# Reading a Nanobody Interface, Change by Change

The target is a helix-turn-helix transcriptional regulator from Bacillaceae.

Target sequence: MAYRIGKCLLTDRLRQIGMTQQQLAEKMGVSKQQVNRWCNDRQGMTMETAKNIASLVGLNCSDELYEWKRIPSRN

Starting nanobody, numbered sequentially along the chain: EVQLVESGGGLVQAGGSLRLFCAASGFILSTRGTAWLRQAPGKRREWVALINYGGNTYYADSVKDRFTISRDNAKNTVSLQMNSLKPEDTAIYFCARGDSSGRYLWGQGTQVTVSS

Structure prediction before any mutation:
Amino acid sequence: MAYRIGKCLLTDRLRQIGMTQQQLAEKMGVSKQQVNRWCNDRQGMTMETAKNIASLVGLNCSDELYEWKRIPSRN
Amino acid sequence: EVQLVESGGGLVQAGGSLRLFCAASGFILSTRGTAWLRQAPGKRREWVALINYGGNTYYADSVKDRFTISRDNAKNTVSLQMNSLKPEDTAIYFCARGDSSGRYLWGQGTQVTVSS
């Protein structure tokens, strides 16, 4: 059994609470361009980054920032 | 069933204060973050404030130092104290809370109108 990371959901999470990429960037201490790279799947988040972003957007678990696909095992 | 209900809105003079409440039923608010959002006529819904599950608070620059978000775990409510209100604060205010799927639930909203 394995999991494959899917689409980043950060754009959707920001939209749902009305937070802009610029506002998140300011709270994270990074550039808006960096936030855009995460949102558009141009760069993955580190575990530490994902935990901090989840906290700032009101999520409990960092894996809620991504879709996850389960890869079936072969017999 | 899970519900969020906003209350405390009304008409207030510029410079005045209001306190909004967000009451949860069917779940405990403190296990996830709660945000306040607002939407003025003809504008996008915008983030106002957030209290995360750990109790840390965050504010949009436009309301920082005027608004205070807090959580009352005993009453299972989150509140927004709004001081030094301006006409620009006129909007429908919503509370929103993350669900177990990482999506957000929000209520029907409460109207705040600030007259000059």

Every structure and every effect on binding described here is computed, not measured at the bench.

## Round 1: Arg32Tyr with Asn52Ile

Q: The reference is the starting design. Its Arg32, in CDR1, packs against target Asn60 and forms a salt bridge with target Glu64. Its Asn52, in CDR2, hydrogen-bonds to target Ser55. Before I put Arg32Tyr plus Asn52Ile on the order sheet, tell me: does the pair hurt predicted binding?

A: Yes, predicted binding suffers badly, and the reference stays. The model gives no trustworthy placement for Tyr32 or Ile52. Tyrosine cannot replace arginine's charge, and isoleucine cannot hydrogen-bond through its side chain, so lost polar contacts may be to blame. The pair does not show which change matters more.

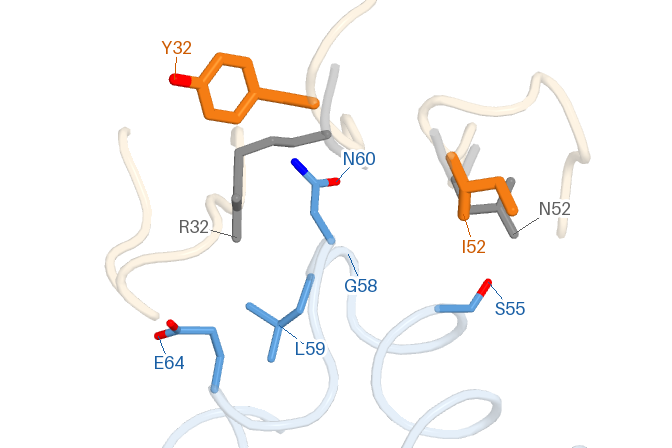
Arg32Tyr and Asn52Ile, with old side chains in gray, new ones in orange and target residues, including Ser55, Asn60 and Glu64, in blue. In every panel, a dashed line is a polar contact in that particular model; a bond that most other predictions lack is treated as absent in the text.

## Round 2: Gly98Pro

Q: Gly98 sits in CDR3 and has no steady contact with the target. Is the predicted effect of Gly98Pro on affinity positive, negative or null?

A: Positive. Pro98 now packs against target Leu59, probably because it offers a nonpolar surface that glycine lacks. Gly98Pro is carried forward, and the design containing it becomes the reference.

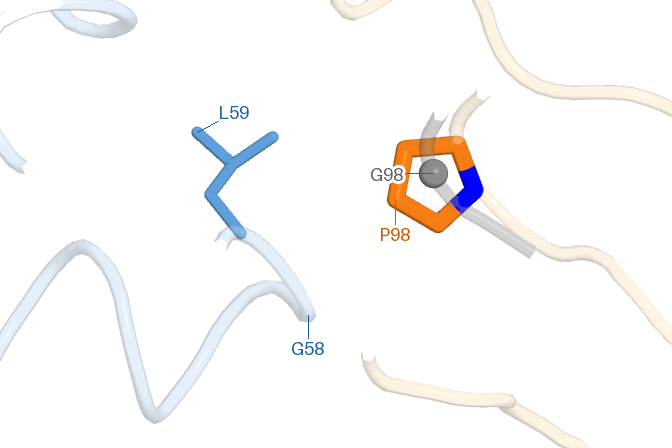
Gly98Pro beside target Gly58 and Leu59.

## Round 3: Gly33Ser with Leu50Val

Q: Gly33, in CDR1, shares a backbone-to-backbone hydrogen bond with target Gly58. Leu50, in CDR2, packs on target Leu56 and Val57. What is the predicted verdict on Gly33Ser plus Leu50Val?

A: Strongly detrimental, so the reference is kept. Neither new residue is placed reliably. Valine is still greasy but smaller than leucine, and serine adds a side chain where there was none. Either could matter, and this pair cannot separate them.

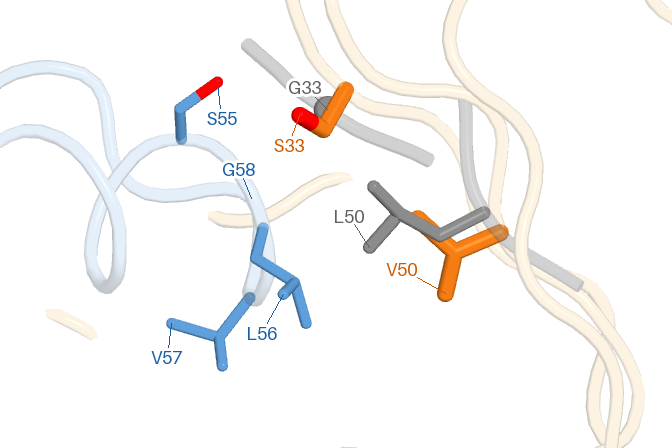
Gly33Ser and Leu50Val near target Ser55, Leu56, Val57 and Gly58.

## Round 4: Gly33Ser

Q: Now Gly33Ser comes alone, with Leu50 left in place. The glycine still has its backbone hydrogen bond to target Gly58. I'm deciding whether to order this variant. Is it predicted to bind better or worse than the reference?

A: Much worse, so it is not adopted. Ser33 packs against Gly58, but the backbone hydrogen bond is gone. The likely reason is size: even a small side chain may crowd this close approach.

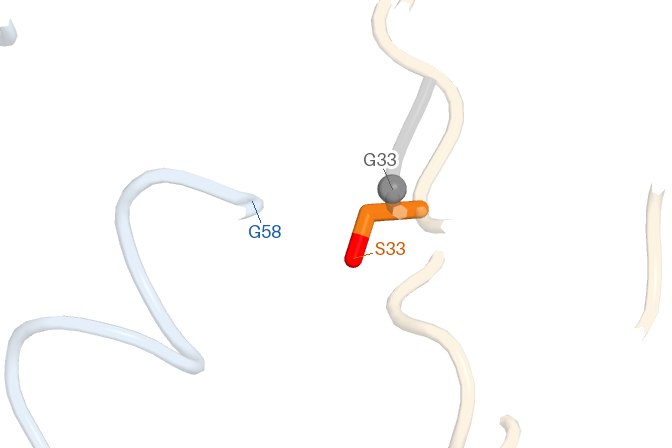
Gly33Ser next to target Gly58.

## Round 5: Asn52Asp with Tyr104Asp

Q: In the reference, Asn52 only grazes target Ser55. Tyr104, in CDR3, does much more: it packs on target Arg13, Gln16 and Ile17, its backbone hydrogen-bonds to Gln16, and its side chain hydrogen-bonds to the backbone of Val57. Asn52Asp plus Tyr104Asp: keep or toss, on predicted binding?

A: Toss; predicted binding falls sharply. Neither aspartate has a dependable modelled position. Aspartate lacks tyrosine's broad aromatic face, which may explain much of the loss, though the two changes are not tested apart. The reference is unchanged.

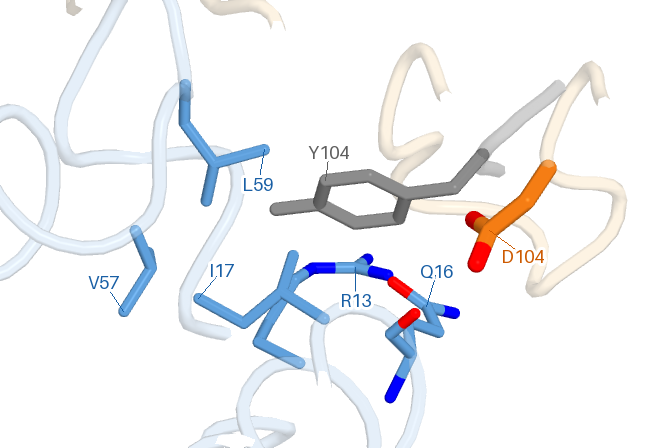
Tyr104Asp near target Arg13, Gln16, Ile17, Val57 and Leu59.

## Round 6: Gly33Pro with Tyr53Ser

Q: Gly33 holds its backbone hydrogen bond to target Gly58, while Tyr53, in CDR2, packs on target Asn60. Before I put Gly33Pro plus Tyr53Ser on the order sheet, tell me: is the pair predicted to hurt binding?

A: Yes, by a large margin, and the reference stands. Pro33 packs on Gly58 without the backbone hydrogen bond, Ser53 has no steady contact, and binder Arg32 loses its salt bridge with target Glu64. Proline's bulk and serine's small size may both contribute.

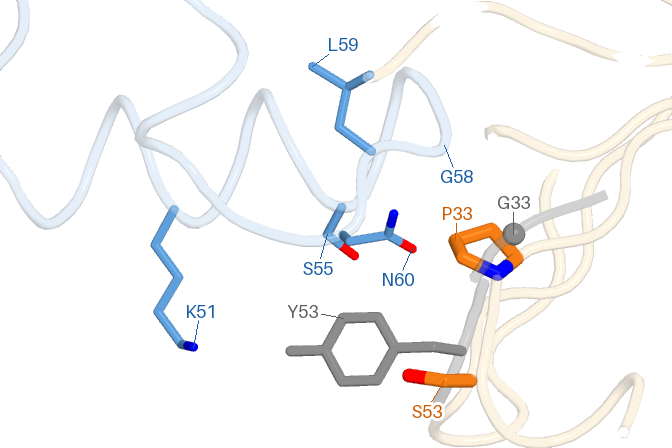
Gly33Pro and Tyr53Ser near target Lys51, Ser55, Gly58, Leu59 and Asn60.

## Round 7: Leu50Lys

Q: Leu50 packs on target Leu56 and Val57, both nonpolar. Is the predicted effect of Leu50Lys on affinity positive, negative or null?

A: Negative, and strongly so. No contacts can be assigned to Lys50 with confidence. A plausible reason is that lysine brings a positive charge to a greasy patch. Leu50 remains in the reference.

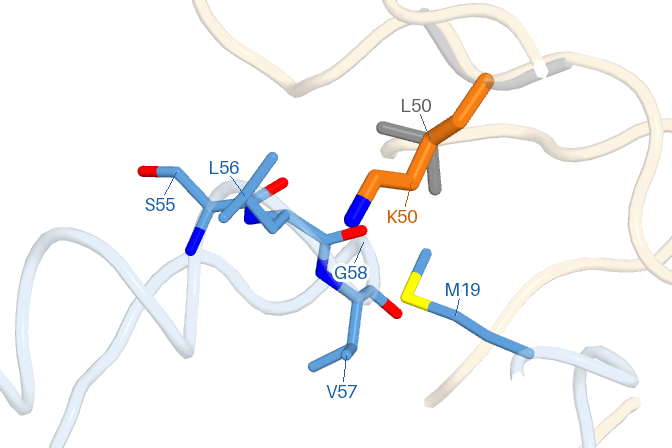
Leu50Lys, laid onto the earlier design's pose, near target Met19, Ser55, Leu56, Val57 and Gly58.

## Round 8: Gly33Gln with Ser101Gln

Q: Gly33 keeps its backbone hydrogen bond to target Gly58, and Ser101, in CDR3, makes only slight contact with target Arg13. What is the predicted verdict on Gly33Gln plus Ser101Gln?

A: Detrimental, by a wide margin; the reference does not move. The model cannot settle either glutamine. Added bulk at position 33 is a likely cause, given that serine alone also fares poorly there, but the share due to Ser101Gln is unknown.

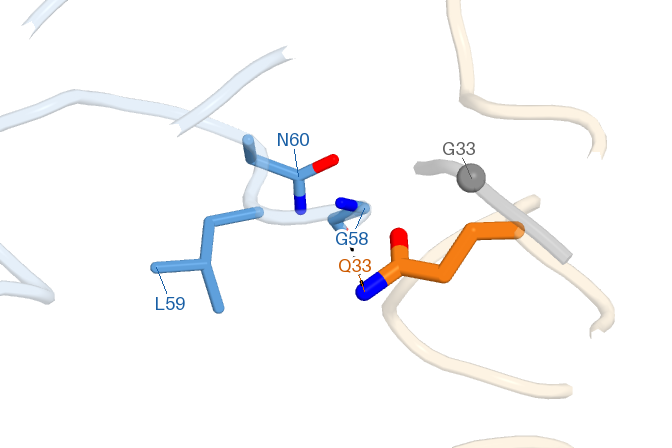
Gly33Gln near target Gly58, Leu59 and Asn60.

## Round 9: Ala35Tyr with Leu50Ala

Q: Ala35, in CDR1, packs on target Ile17, and Leu50 packs on target Leu56 and Val57. I'm deciding whether to order the variant with Ala35Tyr and Leu50Ala. Is it predicted to bind better or worse than the reference?

A: Far worse, so neither change is kept. Both new side chains lack a reliable pose. Tyrosine is much larger than alanine, and alanine covers less nonpolar surface than leucine, so the pair may crowd one spot while emptying another. Their separate effects stay open.

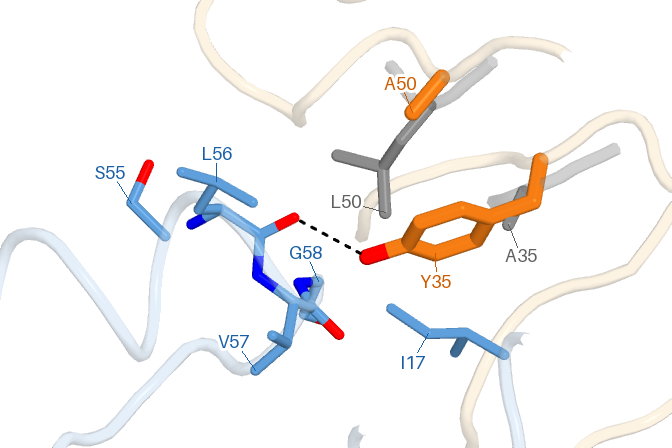
Ala35Tyr and Leu50Ala near target Ile17, Ser55, Leu56, Val57 and Gly58.

## Round 10: Leu50Glu with Asn52Thr

Q: Leu50 packs on target Leu56 and Val57; Asn52 lightly touches target Ser55. Leu50Glu plus Asn52Thr: keep or toss, on predicted binding?

A: Toss; the predicted drop is large. The modelled positions of Glu50 and Thr52 are too uncertain to read. A negative charge facing nonpolar residues probably hurts, much as lysine's positive charge may, but Asn52Thr is not isolated. The reference continues as before.

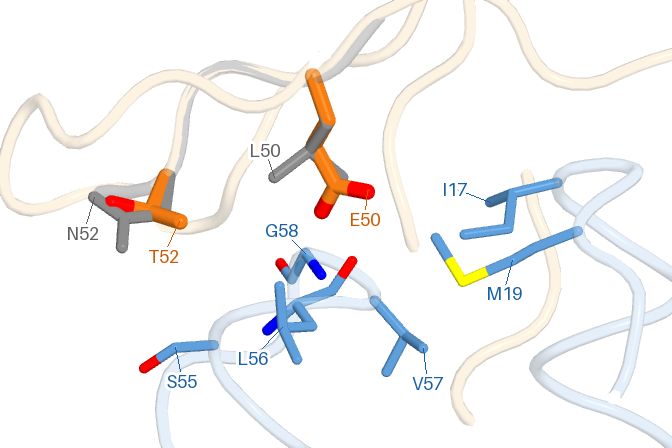
Leu50Glu and Asn52Thr, laid onto the earlier design's pose, near target Ile17, Met19, Ser55, Leu56, Val57 and Gly58.

## Round 11: Tyr53Lys

Q: Tyr53 packs on target Asn60. Before I put Tyr53Lys on the order sheet, tell me: is it predicted to hurt binding?

A: No, it's essentially neutral, and the reference keeps Tyr53. Lys53 hydrogen-bonds to Asn60 instead of packing on it. Binder Tyr104 also gains packing on target Leu59, while binder Thr31 loses a backbone hydrogen bond to Asn60. A polar contact may simply stand in for an aromatic one here.

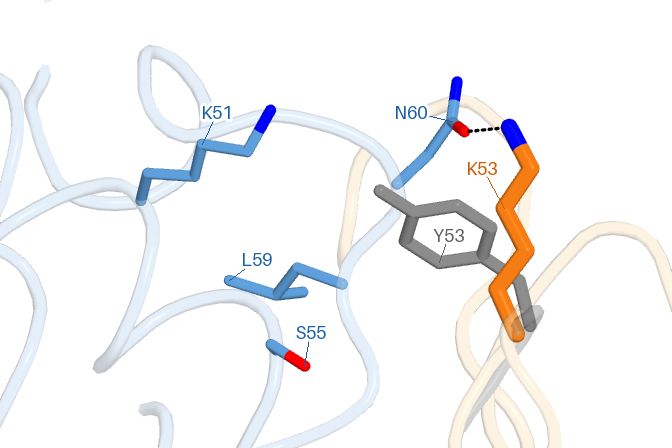
Tyr53Lys near target Lys51, Ser55, Leu59 and Asn60.

## Round 12: Pro98Ile

Q: Pro98, carried since round 2, packs on target Leu59. Is the predicted effect of Pro98Ile on affinity positive, negative or null?

A: Negative. Ile98 still packs on Leu59, and binder Tyr58 gains a hydrogen bond to target Ser55. However, Gly102 loses its backbone hydrogen bond to target Arg13, and Tyr104 loses its hydrogen bonds to Gln16 and Val57. Proline is more rigid than isoleucine, which may help hold CDR3 in shape. Pro98 stays.

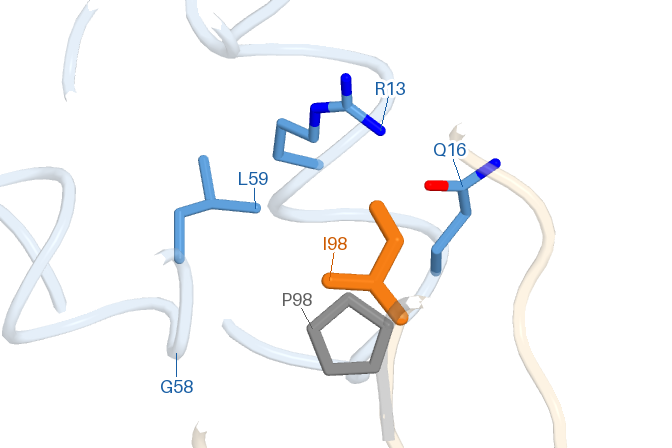
Pro98Ile near target Arg13, Gln16, Gly58 and Leu59.

## Round 13: Tyr104Leu

Q: Tyr104 packs on target Arg13, Gln16 and Ile17, with a backbone hydrogen bond to Gln16 and a side-chain one to the backbone of Val57. What is the predicted verdict on Tyr104Leu?

A: Detrimental, so Tyr104 remains. Leu104 packs only on Gln16. Leucine is nonpolar but has neither an aromatic ring nor a hydroxyl, which likely explains the loss. New contacts from binder Leu37, Leu50 and Tyr58 do not make up for it.

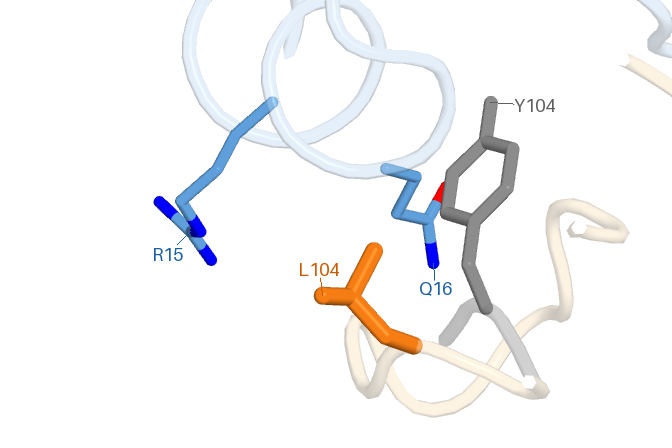
Tyr104Leu near target Arg15 and Gln16, with the old binder laid onto the new pose.

## Round 14: Arg32Thr with Gly33His

Q: Arg32 forms a salt bridge with target Glu64, and its neighbor Gly33 has the backbone hydrogen bond to target Gly58. I'm deciding whether to order the variant with Arg32Thr and Gly33His. Is it predicted to bind better or worse than the reference?

A: Much worse, and the reference holds. Neither new side chain settles into a believable position. Threonine has no charge to pair with Glu64, and histidine is bulky where glycine fits closely. Both may count.

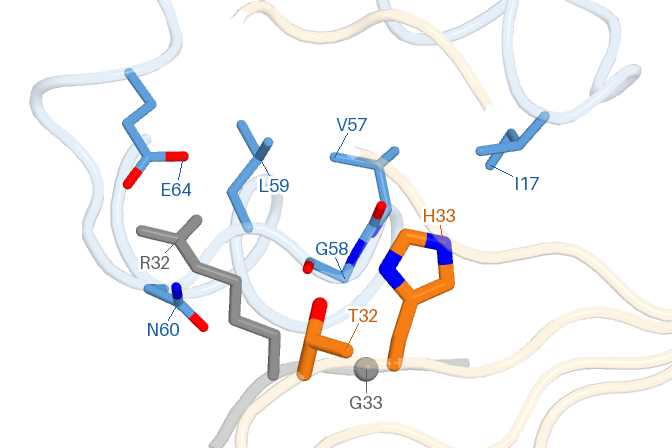
Arg32Thr and Gly33His near target Ile17, Val57, Gly58, Leu59, Asn60 and Glu64.

## Round 15: Ile28Thr with Pro98Ile

Q: Ile28, in CDR1, has no steady target contact, while Pro98 packs on target Leu59. Ile28Thr plus Pro98Ile: keep or toss, on predicted binding?

A: Toss; predicted binding worsens. Thr28 still has no steady contact. Ile98 packs on Gln16, Ile17 and Leu59, yet Tyr104 again loses its hydrogen bonds to Gln16 and Val57. Losing proline's rigidity may again be the cause, since Pro98Ile alone is also unfavorable. The reference is untouched.

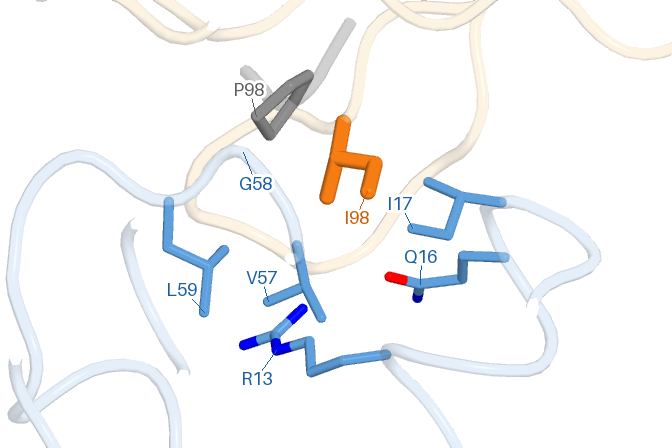
Pro98Ile near target Arg13, Gln16, Ile17, Val57, Gly58 and Leu59.

## Round 16: Ser100Ala with Gly102Arg

Q: Both residues are in CDR3. Ser100 barely reaches target Glu64, and Gly102 makes a backbone hydrogen bond to target Arg13. Before I put Ser100Ala plus Gly102Arg on the order sheet, tell me: is the pair predicted to hurt binding?

A: No, it's about neutral, and neither change is carried forward. Arg102 forms a salt bridge with target Asp12 but sits near the like charge of target Lys7. Ala100 gains a backbone hydrogen bond to Arg13, while Tyr104 loses its contacts with Ile17 and its backbone bond to Gln16. Gains and losses may offset.

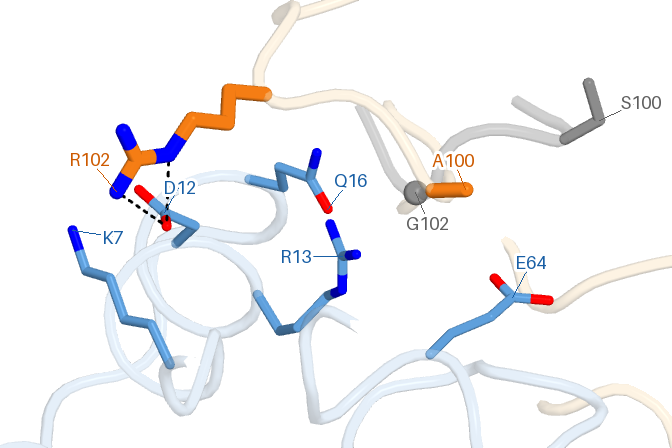
Ser100Ala and Gly102Arg near target Lys7, Asp12, Arg13, Gln16 and Glu64, with the old binder laid onto the new pose.

## Round 17: Gly102Asn

Q: Gly102 has its backbone hydrogen bond to target Arg13. Is the predicted effect of Gly102Asn on affinity positive, negative or null?

A: Null, so Gly102 stays. Asn102 has no steady target contact, and Tyr104 gives up both hydrogen bonds and its packing on Ile17. It gains packing on target Arg15, and binder Leu37 and Leu50 pick up contacts with Gly18 and Ile17. The contacts alone do not clearly explain the even result.

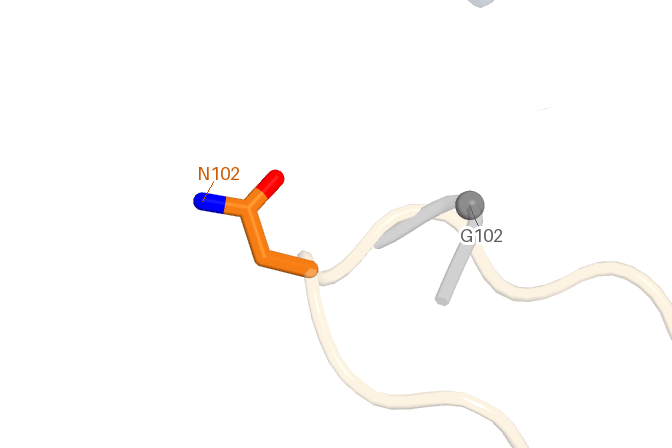
Gly102Asn, with the old binder laid onto the new pose and no target residue close enough to be drawn.

## Round 18: Arg32Tyr with Asn52Thr

Q: Arg32 forms its salt bridge with target Glu64, and Asn52 only brushes target Ser55. What is the predicted verdict on Arg32Tyr plus Asn52Thr?

A: Beneficial. Both changes are carried forward, making a new reference. Tyr32 lightly touches Gly58 and Asn60, and Thr52 still just meets Ser55. Elsewhere, binder Arg45 gains a hydrogen bond to the backbone of Gln16, and Trp47 gains a backbone one with Ile17. Leu50's packing on Val57 and Gly102's bond to Arg13 disappear. These shifts do not fully explain the gain, and the pair leaves credit undivided.

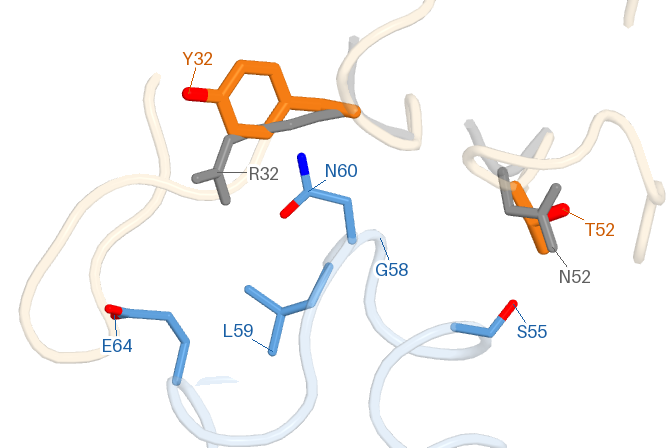
Arg32Tyr and Asn52Thr near target Ser55, Gly58, Leu59, Asn60 and Glu64.

## What this target wants from a binder

The overall best is the round 18 design, which carries Gly98Pro, Arg32Tyr and Asn52Thr. It is predicted to bind far better than the start, with moderate confidence in its modelled interface.

Final sequence: EVQLVESGGGLVQAGGSLRLFCAASGFILSTYGTAWLRQAPGKRREWVALITYGGNTYYADSVKDRFTISRDNAKNTVSLQMNSLKPEDTAIYFCARPDSSGRYLWGQGTQVTVSS

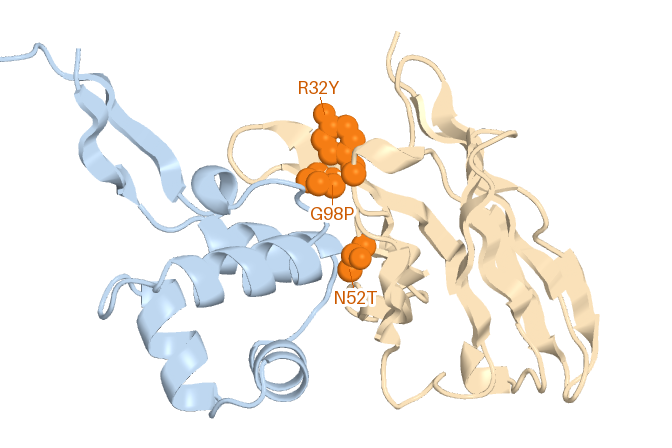
The whole final complex, with the target in pale blue, the binder in pale orange and the side chains that differ from the start as orange spheres.

The predictions favor glycine at binder position 33, beside target Gly58. Serine alone is costly, and every pair that replaces this glycine does badly. They favor leucine at 50, against target Leu56: lysine alone fails, and valine, alanine and glutamate fail in pairs. Avoid charge there, and be wary of trimming.

Tyrosine suits 104, where it meets Arg13, Gln16 and Ile17; leucine is worse, and aspartate fails alongside another change. Proline at 98, near Leu59, is preferred over both glycine and isoleucine.

Other positions are more forgiving. Tyrosine and lysine look equivalent at 53, and 102 accepts asparagine, or arginine when paired with Ser100Ala. Tyrosine at 32 and threonine at 52 are favored together, but their separate roles remain unknown. Tyr32 with Ile52 fares badly in the starting design, so the partner, or the Pro98 background, may matter.